Side-chain substitutions in an antibody Fv against a Bacteroidota response regulatory domain-containing protein

Target sequence: MNARKKILVVDDNSIHLFLIQSILLDKNYDVTVADHPQKAVELVKQNEYHLIILDIMMPDMDGFQFLDFKNTLELNKNTPVIIVSAKTDSWSIKSAFDKGASDYITKPIENEIVVRKVRDILRKH

Starting Fv sequence: VH: EVQLVESGGGLVQPGGSLRLSCAASGFTLGFLPIHWVRQAPGKGLEWVGAIIVSAGDTNYADSVKGRFTISADTSKNTAYLQMNSLRAEDTAVYYCAREGEDNTGSALAYWGQGTLVTVSS VL: DIQMTQSPSSLSASVGDRVTITCRASQVIYKNLAWYQQKPGKAPKLLIYAASTLQSGVPSRFSGSGSGTDFTLTISSLQPEDFATYYCQQADDPPFTFGQGTKVEIK

The predicted pose of the binder on its target:
């Protein structure tokens, strides 16, 4: 039985969402997308994921606020999170890891980087 | 439509305290840091400190560390600079600023008009 | 702390001149460098971020180049409204320090 790894991708930018989804579907992952934070909140309350890929900037609830919420839930408390952000400064990156991110992808989104980081995270968990 | 408005500047004696406010509109305080930058009369720009509100994380210049504290009140969408043990060299116009959404680093796309703090006996 | 050395501290130029300002970081900051323009009595205005990316609304006569430690701001044909003080700022690692400034004056 080939149980595909379940990945949730959260991003309010439809271009980025489609790009990451396409990259991961090509690698035979089970991909669910959320285009706004309320959808992502409902999904993580009801479904367990192997990985969450999370854009830091969303209206109404930024990625750090989403991380705080996720970490209150039994179902996805330990699910690894990769943060996606345009920010390359050392402080933004350190703050993401201090908030519990497992890895960090800088924009612009590149196919090889997404594939490698997702693979590496899923091997560890 | 992003706007930042500083307030709370004024005259204060050395050793005194003052709290500056940075009222934000057109966006919600969160992941993008709010910075404080000051400029003494006739001098260049000096970075003072910043806060990532949604992370609760702050950084300060060595010249103010231990004397100045940056905080925020999300219900008022306002950041604060609490200045204690003020010295004459703290005399400056104080700006608050926010990073741009498209920046890859911490470049400051939005600035308030500034508020003057004068530390004098 | 990353020290930013800006050069020259001042210059005199005429309308139409090509103006070049340099900024050196004391350690590698990659492309995390910003340029600002400031006129007397006004807040600074972001011109360039990420070393070479023009901020929205900034005229195309402004350009930035460099990476690592050495950066340049160029004004290809100086206009009357460009007489101002210019600052670089490293935007990589806090404290996010500024250069000393370059005052561009009428010759």
């Amino acid at each position: 039985m080939n149980a595909r790894k379940k990945i949730l991708v959260v991003d309010d930018n439809s271009i980025h969402l489609f790009l990451i989804q396409s990259i991961l579907l090509d690698k035979n992952y089970d991909v669910t997308v959320a285009d706004h934070p309320q959808k992502a909140v409902e999904l993580v309350k009801q479904n367990e994921y192997h990985l969450i890929i999370l854009d830091i900037m969303m209206p109404d609830m930024d990625g750090f606020q989403f991380l705080d919420f996720k970490n209150t839930l039994e179902l996805n408390k330990n699910t690894p999170v990769i943060i996606v952000s345009a920010k390359t400064d050392s402080w933004s990156i350190k703050s993401a890891f201090d908030k519990g991110a497992s890895d960090y992808i800088t924009k612009p989104i590149e196919n090889e980087i997404v594939v490698r980081k997702v693979r590496d995270i899923l091997r560890k968990h | 439509e992003v706007q930042l408005v500083e307030s709370g500047g004024g005259l204060v004696q050395p050793g005194g305290s003052l709290r500056l406010s940075c009222a934000a509109s057109g966006f919600t305080l969160g992941f993008l840091p709010i910075h404080w930058v000051r400029q003494a009369p006739g001098k260049g720009l000096e970075w003072v400190g910043a806060i990532i509100v949604s992370a609760g994380d702050t950084n300060y210049a060595d010249s103010v560390k231990g004397r100045f504290t940056i905080s925020a009140d999300t219900s008022k969408n306002t950041a604060y600079l609490q200045m204690n043990s003020l010295r004459a060299e703290d005399t400056a116009v104080y700006y608050c600023a926010r990073e741009g959404e498209d920046n890859t680093g911490s470049a400051l796309a939005y600035w308030g008009q500034g508020t003057l703090v004068t530390v004098s006996s | 702390d990353i020290q930013m050395t800006q050069s020259p501290s001042s210059l005199s130029a005429s309308v139409g001149d090509r103006v070049t300002i340099t900024c050196r970081a004391s350690q590698v900051i990659y492309k995390n460098l910003a340029w600002y323009q400031q006129k007397p009595g006004k807040a600074p205005k972001l011109l360039i971020y990420a070393a070479s990316t023009l901020q929205s609304g900034v005229p195309s006569r402004f350009s930035g180049s460099g990476s690592g430690t050495d950066f340049t701001l160029t004004i290809s044909s100086l206009q009357p409204e460009d007489f101002a003080t210019y600052y670089c700022q490293q935007a990589d690692d806090p404290p996010f320090t500024f250069g000393q400034g370059t005052k561009v004056e009428i010759k």

The site on this response regulatory domain-containing protein spans loop residues Ile56, Met57, Asp62 and Ala86 to Asp89, and helical residues including Phe64, Gln65, Ser90, Trp91, Ser95 and Lys99. Antibody residues are labelled heavy-chain or light-chain and numbered sequentially along each chain; unlabelled residues belong to the target. All structures and effects on binding are computed, not measured. Each variant is compared with the template, the best design up to that point.

The first variant, heavy-chain G30S and A55Y, is predicted to destabilize the complex severely. In the starting design heavy-chain Gly30 only grazes Asp62, while heavy-chain Ala55 rests against Phe64. Tyrosine may be too large for that space, but the variant yields no reliable pose in which to check. The template is kept.

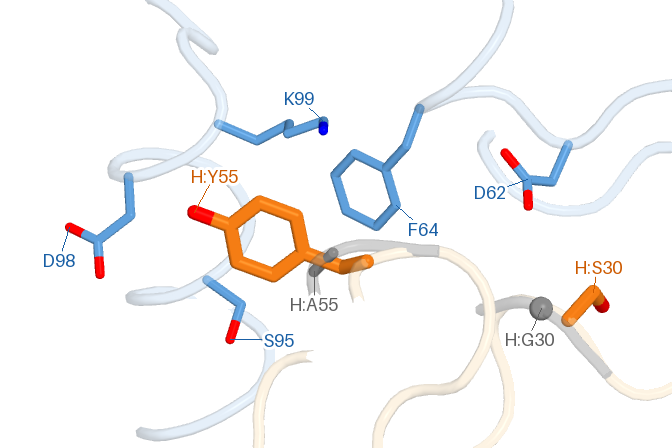
Heavy-chain A55Y and G30S near target Asp62, Phe64 and Lys99, with old side chains in gray, new ones in orange and target residues in blue. Dashes in these pictures mark polar contacts in a single prediction; some don't hold up in repeat predictions, and the text doesn't count them.

With heavy-chain I51V and E101S, predicted affinity is lower. Heavy-chain residue 51 is marginal to Trp91 in either form, whereas heavy-chain Glu101 lies against Met57 and the shorter serine hardly reaches it. Lost packing is a plausible cause, and the pair is dropped.

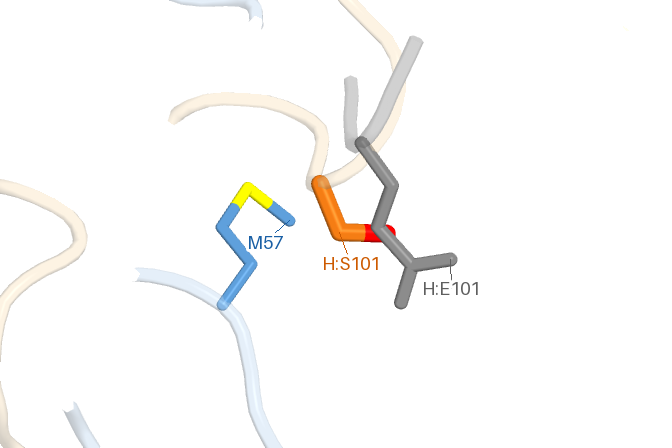
Heavy-chain E101S beside target Met57.

Combining heavy-chain I52M with light-chain N32D improves predicted binding. The methionine keeps the isoleucine's contacts with Phe64 and Trp91 and also reaches Ser95, although heavy-chain Asp57 loses its hydrogen bond to that serine. Light-chain residue 32 still hydrogen-bonds to Thr88. A flexible, unbranched side chain may fit better between the two aromatic rings, but neither substitution is tested alone. This variant becomes the template.

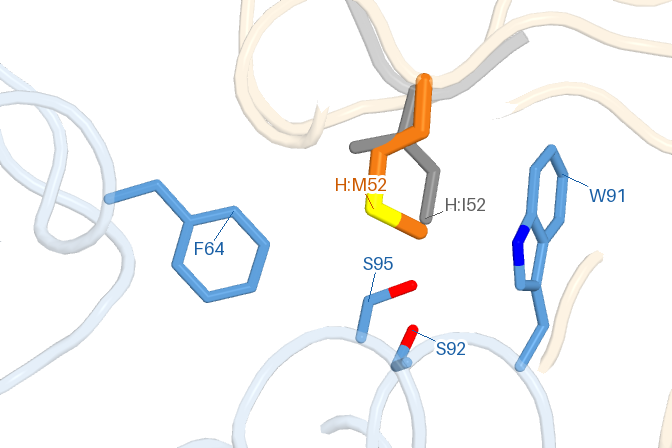
Heavy-chain I52M with target Phe64, Trp91 and Ser95.

Heavy-chain T104Q with light-chain D93L comes out behind in the prediction. Heavy-chain Thr104 packs against Ala86 and hydrogen-bonds through its backbone to Thr88; the glutamine makes no lasting contact. The leucine exchanges a hydrogen bond to Ser90 for packing on Trp91. The Fv adopts a different pose, perhaps because two polar anchors go at once, and the template stands.

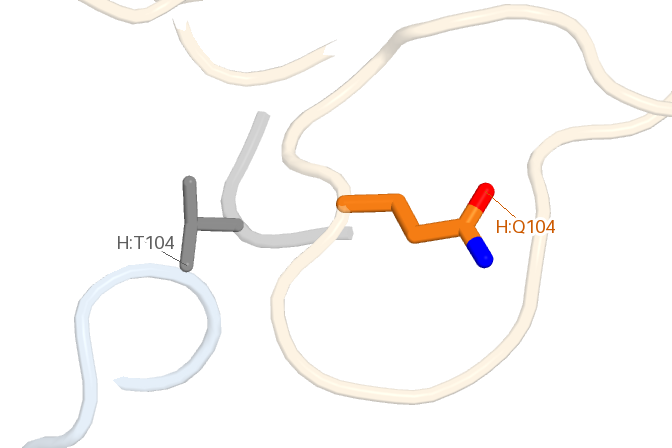
Heavy-chain T104Q, with the old binder laid onto the new pose and no target residue close enough to draw.

For heavy-chain M52V and E101Q with light-chain Y30L, predicted affinity is much lower. The original residues touch, respectively, the Phe64, Trp91 and Ser95 cluster, Met57, and Thr88. Valine may be too short to span the cluster, but without a dependable pose the cause stays open. All three are discarded.

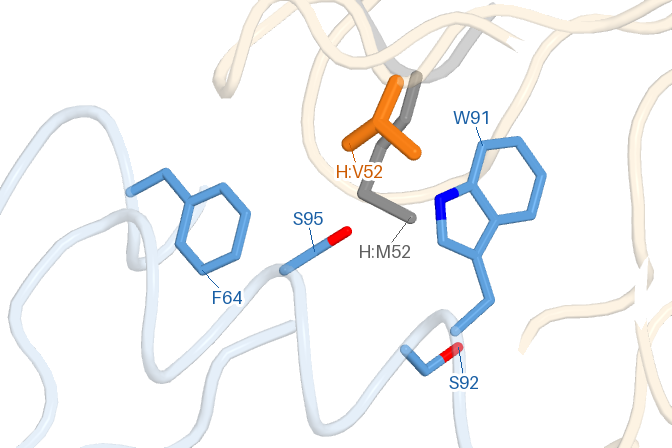
Heavy-chain M52V with target Phe64, Trp91 and Ser95.

Heavy-chain F31D and T104S together with light-chain D92W are predicted to diminish binding sharply. Heavy-chain Phe31 normally packs against Ile56, Met57, Asp62, Phe64 and Lys87, a largely nonpolar patch whose one acid should also repel aspartate. The pose changes, and neither new heavy-chain residue holds a contact. The tryptophan lands on Phe64 and Lys87, giving up the backbone hydrogen bond between light-chain Asp92 and Ser90. The template is unchanged.

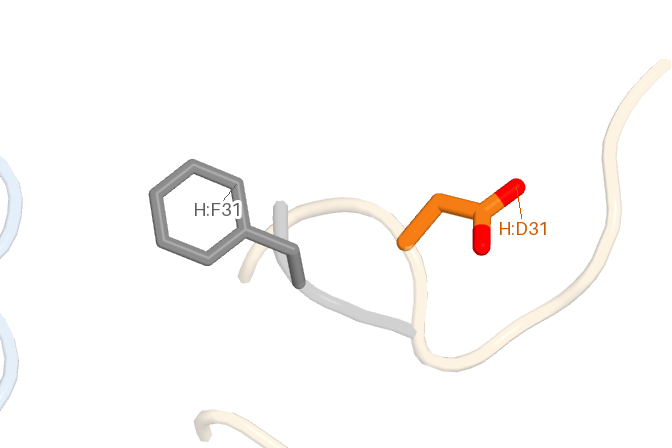
Heavy-chain F31D, with the old binder laid onto the new pose and no target residue near enough to show.

The variant carrying heavy-chain F31Y and M52L and light-chain D92W falls far behind in the prediction. Tyrosine retains only Met57 and Asp62 of the phenylalanine's partners, suggesting that its hydroxyl is poorly accommodated. Leucine keeps Phe64 and Trp91 but misses Ser95, while the tryptophan preserves backbone bonding to Ser90 and packs on Asp89. Elsewhere, heavy-chain Leu32 leaves Met57, and heavy-chain Ser54 and Thr104 lose backbone hydrogen bonds to Lys99 and Thr88. The variant is set aside.

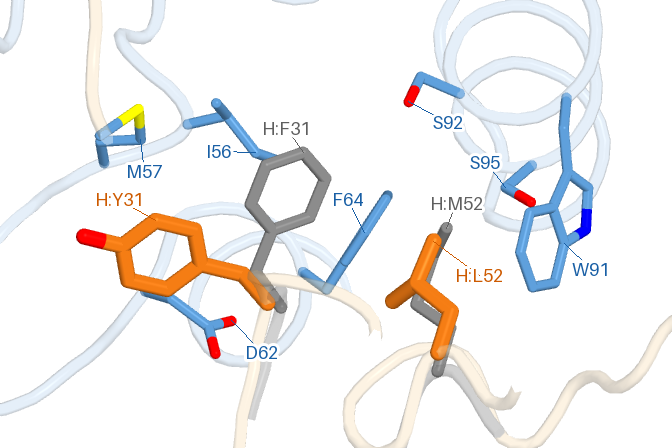
Heavy-chain F31Y and M52L with target Ile56, Met57, Asp62, Phe64 and Trp91.

Light-chain Y30N and D32N, the latter restoring the starting residue, are predicted to stabilize the complex. Light-chain Tyr30 packs on Thr88, whereas its replacement has no stable contact, and light-chain residue 32 keeps its hydrogen bond to Thr88. These contacts do not explain the gain, though removing a negative charge near Asp89 could help. Both substitutions enter the template.

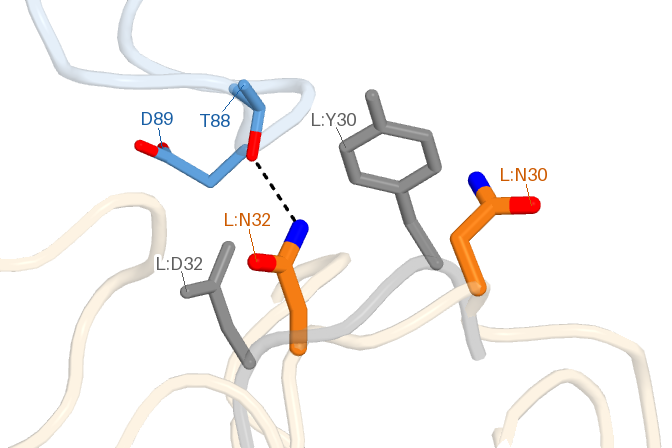
Light-chain D32N and Y30N beside target Thr88 and Asp89.

With heavy-chain A50G, S54T and D57S, predicted affinity is higher. Glycine largely gives up the alanine's contact with Trp91. Threonine preserves the hydrogen bond to Asp62 and packs on Asp62 and Gln65 instead of Phe64. Serine maintains both the hydrogen bond and the packing with Trp91, while removing a charge that lay near Asp98 in the starting design. Heavy-chain Glu101 also regains contact with Met57. Closer packing and less repulsion may both contribute, and all three are carried forward.

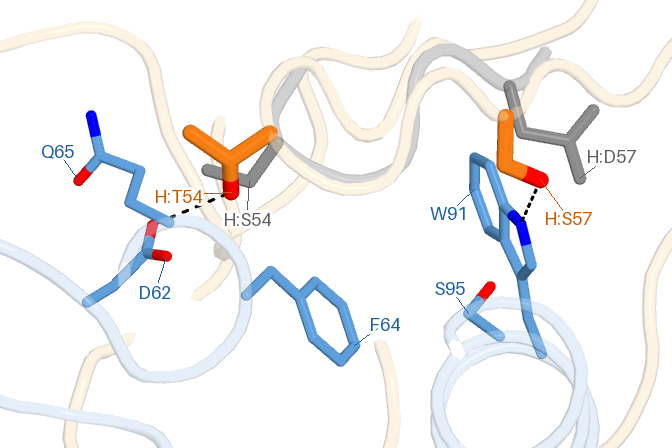
Heavy-chain S54T and D57S with target Asp62, Phe64, Gln65 and Trp91.

Heavy-chain I51L and S57L strongly reduce predicted binding. Heavy-chain residue 51 remains peripheral, but the leucine replacing serine cannot hydrogen-bond to Trp91 and lies against Ser95 and Lys99 instead. New contacts form with Lys99, Asp89 and Ser90, yet heavy-chain Phe31 loses Asp62 and heavy-chain Met52 loses Phe64. The extra bulk may displace the loop, and the template is retained.

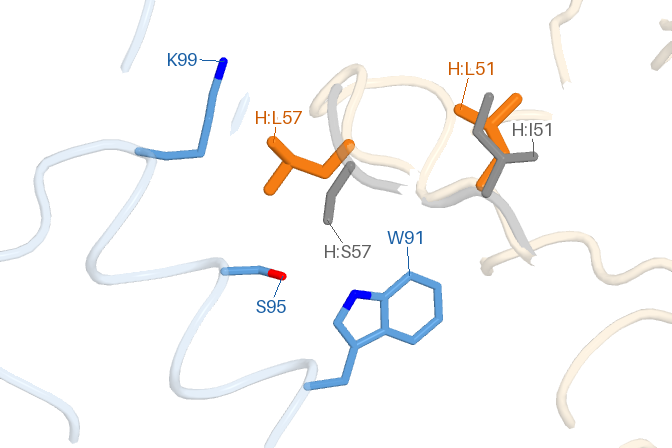
Heavy-chain S57L and I51L near target Trp91, Ser95 and Lys99.

Heavy-chain N103E and G105K leave predicted binding essentially unchanged. Heavy-chain residue 103 shifts from brushing Lys87 to brushing Ala86, and the lysine bonds to the Ala86 backbone in place of the glycine's backbone bond to Lys87. Heavy-chain Asp102 gains contacts with Met57 and Ala86 but approaches the like-charged Asp55, while heavy-chain Glu101 and Thr104 release Met57 and Thr88. Gains and losses appear to cancel, so the template stays.

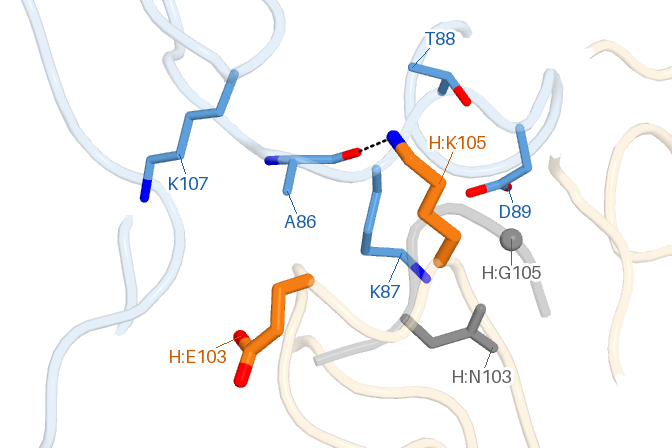
Heavy-chain G105K and N103E near target Ala86, Lys87 and Thr88.

The heavy-chain pair A55P and G105A is predicted to destabilize the complex markedly. Proline extends the alanine's Phe64 contact to Ser95 and Lys99, and heavy-chain residue 105 keeps its backbone bond to Lys87. Although heavy-chain Thr54 now touches Phe64, heavy-chain Met52 no longer does, and heavy-chain Phe31 again loses Asp62. The rigid proline may reshape the loop at the expense of these central contacts. Neither substitution is kept.

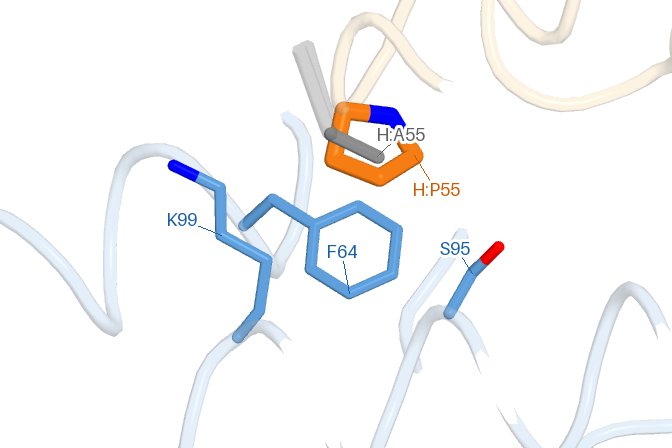
Heavy-chain A55P with target Phe64, Ser95 and Lys99.

For heavy-chain T54L with light-chain D93S, predicted affinity is far lower. Leucine packs on Asp62 and Gln65 as threonine does, but has no hydroxyl to offer the carboxylate. The serine fails to reproduce the aspartate's hydrogen bond to Ser90. Light-chain Asp92 also loses a bond to Ser90, and heavy-chain Phe31 its packing on Asp62. Weakened anchoring on both sides of the site probably accounts for the result, and the template holds.

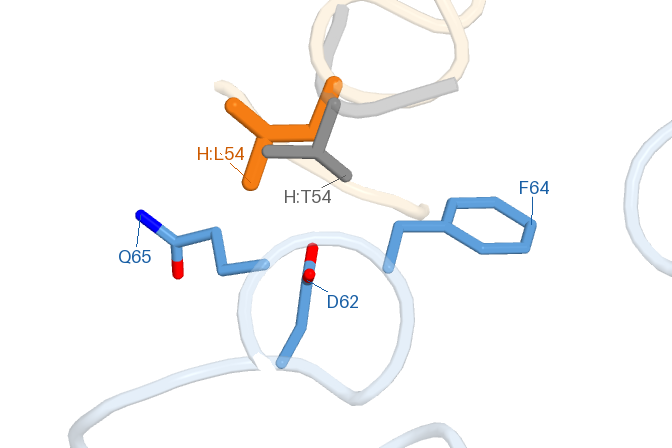
Heavy-chain T54L with target Asp62, Phe64 and Gln65.

Heavy-chain F31I and S57H are predicted to diminish binding greatly. Isoleucine covers most of the phenylalanine's patch but loses Lys87 and the backbone hydrogen bond to Asp62. Histidine abandons Trp91, bonding to Ser95 and packing on Ser95 and Asp98. Heavy-chain Ala55 gains Lys99, while heavy-chain Glu101 loses Met57. Shape seems to matter at both substituted positions, and the variant is not adopted.

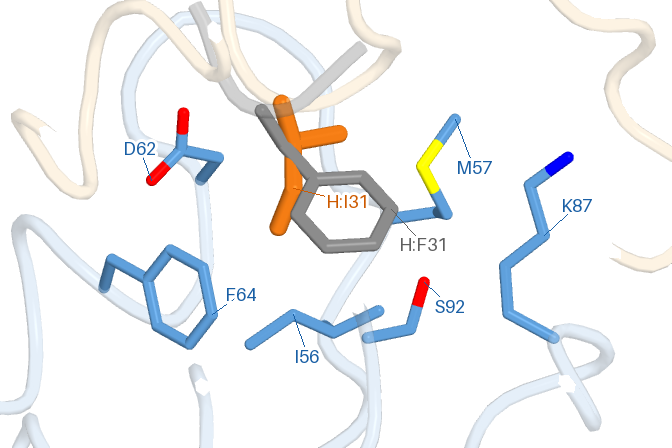
Heavy-chain F31I with target Ile56, Met57, Asp62, Phe64 and Lys87.

Heavy-chain S57D, a reversion, combined with light-chain A91V comes out far behind in the prediction. Aspartate keeps the hydrogen bond to Trp91 but loses the packing and places a negative charge near Asp98. Light-chain residue 91 scarcely meets Asp89 in either form, and heavy-chain Thr104 loses its bonds to Thr88. Repulsion is a plausible contributor, though the valine may also disturb neighbouring loops. The template is kept.

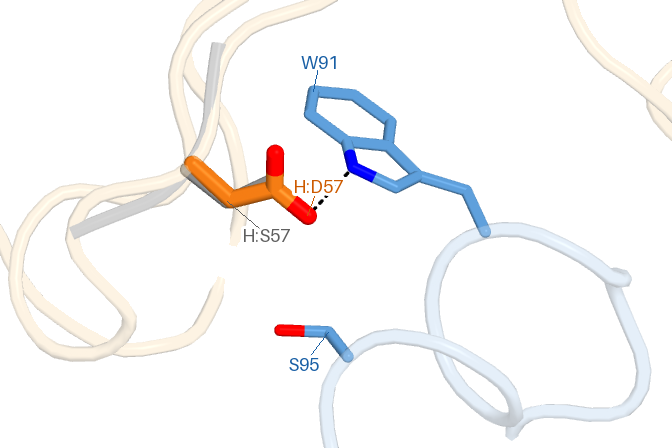
Heavy-chain S57D near target Trp91 and Ser95.

With heavy-chain M52Q and N59L and light-chain F96I, predicted binding is reduced. Glutamine retains Phe64 and Trp91 but not Ser95, and leucine packs on Trp91 as the asparagine does. Isoleucine loses the contact that light-chain Phe96 makes with Trp91, although heavy-chain His35 now reaches that ring. A less complete nonpolar enclosure of the tryptophan may be responsible, and these substitutions are dropped.

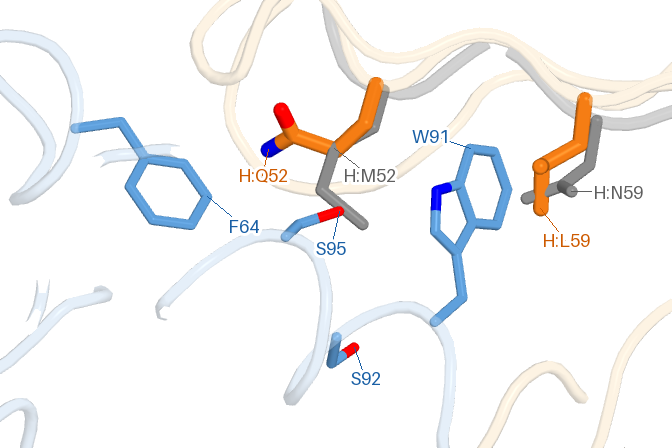
Heavy-chain M52Q and N59L with target Phe64, Trp91 and Ser95.

The best design overall therefore carries heavy-chain A50G, I52M, S54T and D57S and light-chain Y30N. Its predicted affinity is much higher than that of the starting design, and its interface is modelled with confidence.

Final Fv sequence: VH: EVQLVESGGGLVQPGGSLRLSCAASGFTLGFLPIHWVRQAPGKGLEWVGGIMVTAGSTNYADSVKGRFTISADTSKNTAYLQMNSLRAEDTAVYYCAREGEDNTGSALAYWGQGTLVTVSS VL: DIQMTQSPSSLSASVGDRVTITCRASQVINKNLAWYQQKPGKAPKLLIYAASTLQSGVPSRFSGSGSGTDFTLTISSLQPEDFATYYCQQADDPPFTFGQGTKVEIK

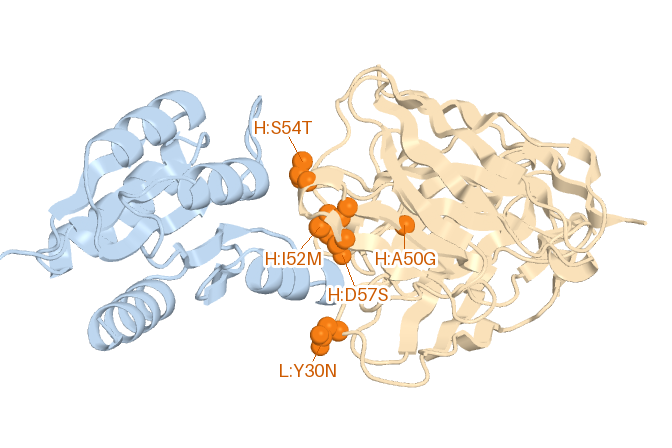
The final complex, with the target in pale blue, the binder in pale orange and side chains that differ from the start as orange spheres.

The predictions favor a binder that covers two nonpolar features, though every substitution was assessed alongside others. The patch around Ile56, Met57 and Phe64 prefers phenylalanine at heavy-chain 31, with heavy-chain Leu32 and Glu101 against Met57. Trp91 is enclosed by heavy-chain Pro33 and Asn59 and light-chain Pro94 and Phe96, and a flexible methionine at heavy-chain 52 links it to Phe64 and Ser95.

Around this core, the predictions favor small hydroxyl-bearing residues at heavy-chain 54 and 57, bonding to Asp62 and Trp91, with alanine at heavy-chain 55. Heavy-chain Glu99 forms a salt bridge with Lys87, light-chain Asn32 bonds to Thr88, and light-chain Asp92 and Asp93 hold Ser90. The loop at heavy-chain 103 to 105 appears able to trade one set of hydrogen bonds for another. The predictions disfavor replacing heavy-chain Phe31, enlarging heavy-chain 55 or 57, placing negative charge near Asp98, and exchanging the hydrogen bonds to Asp62, Ser90 or Trp91 for nonpolar contact.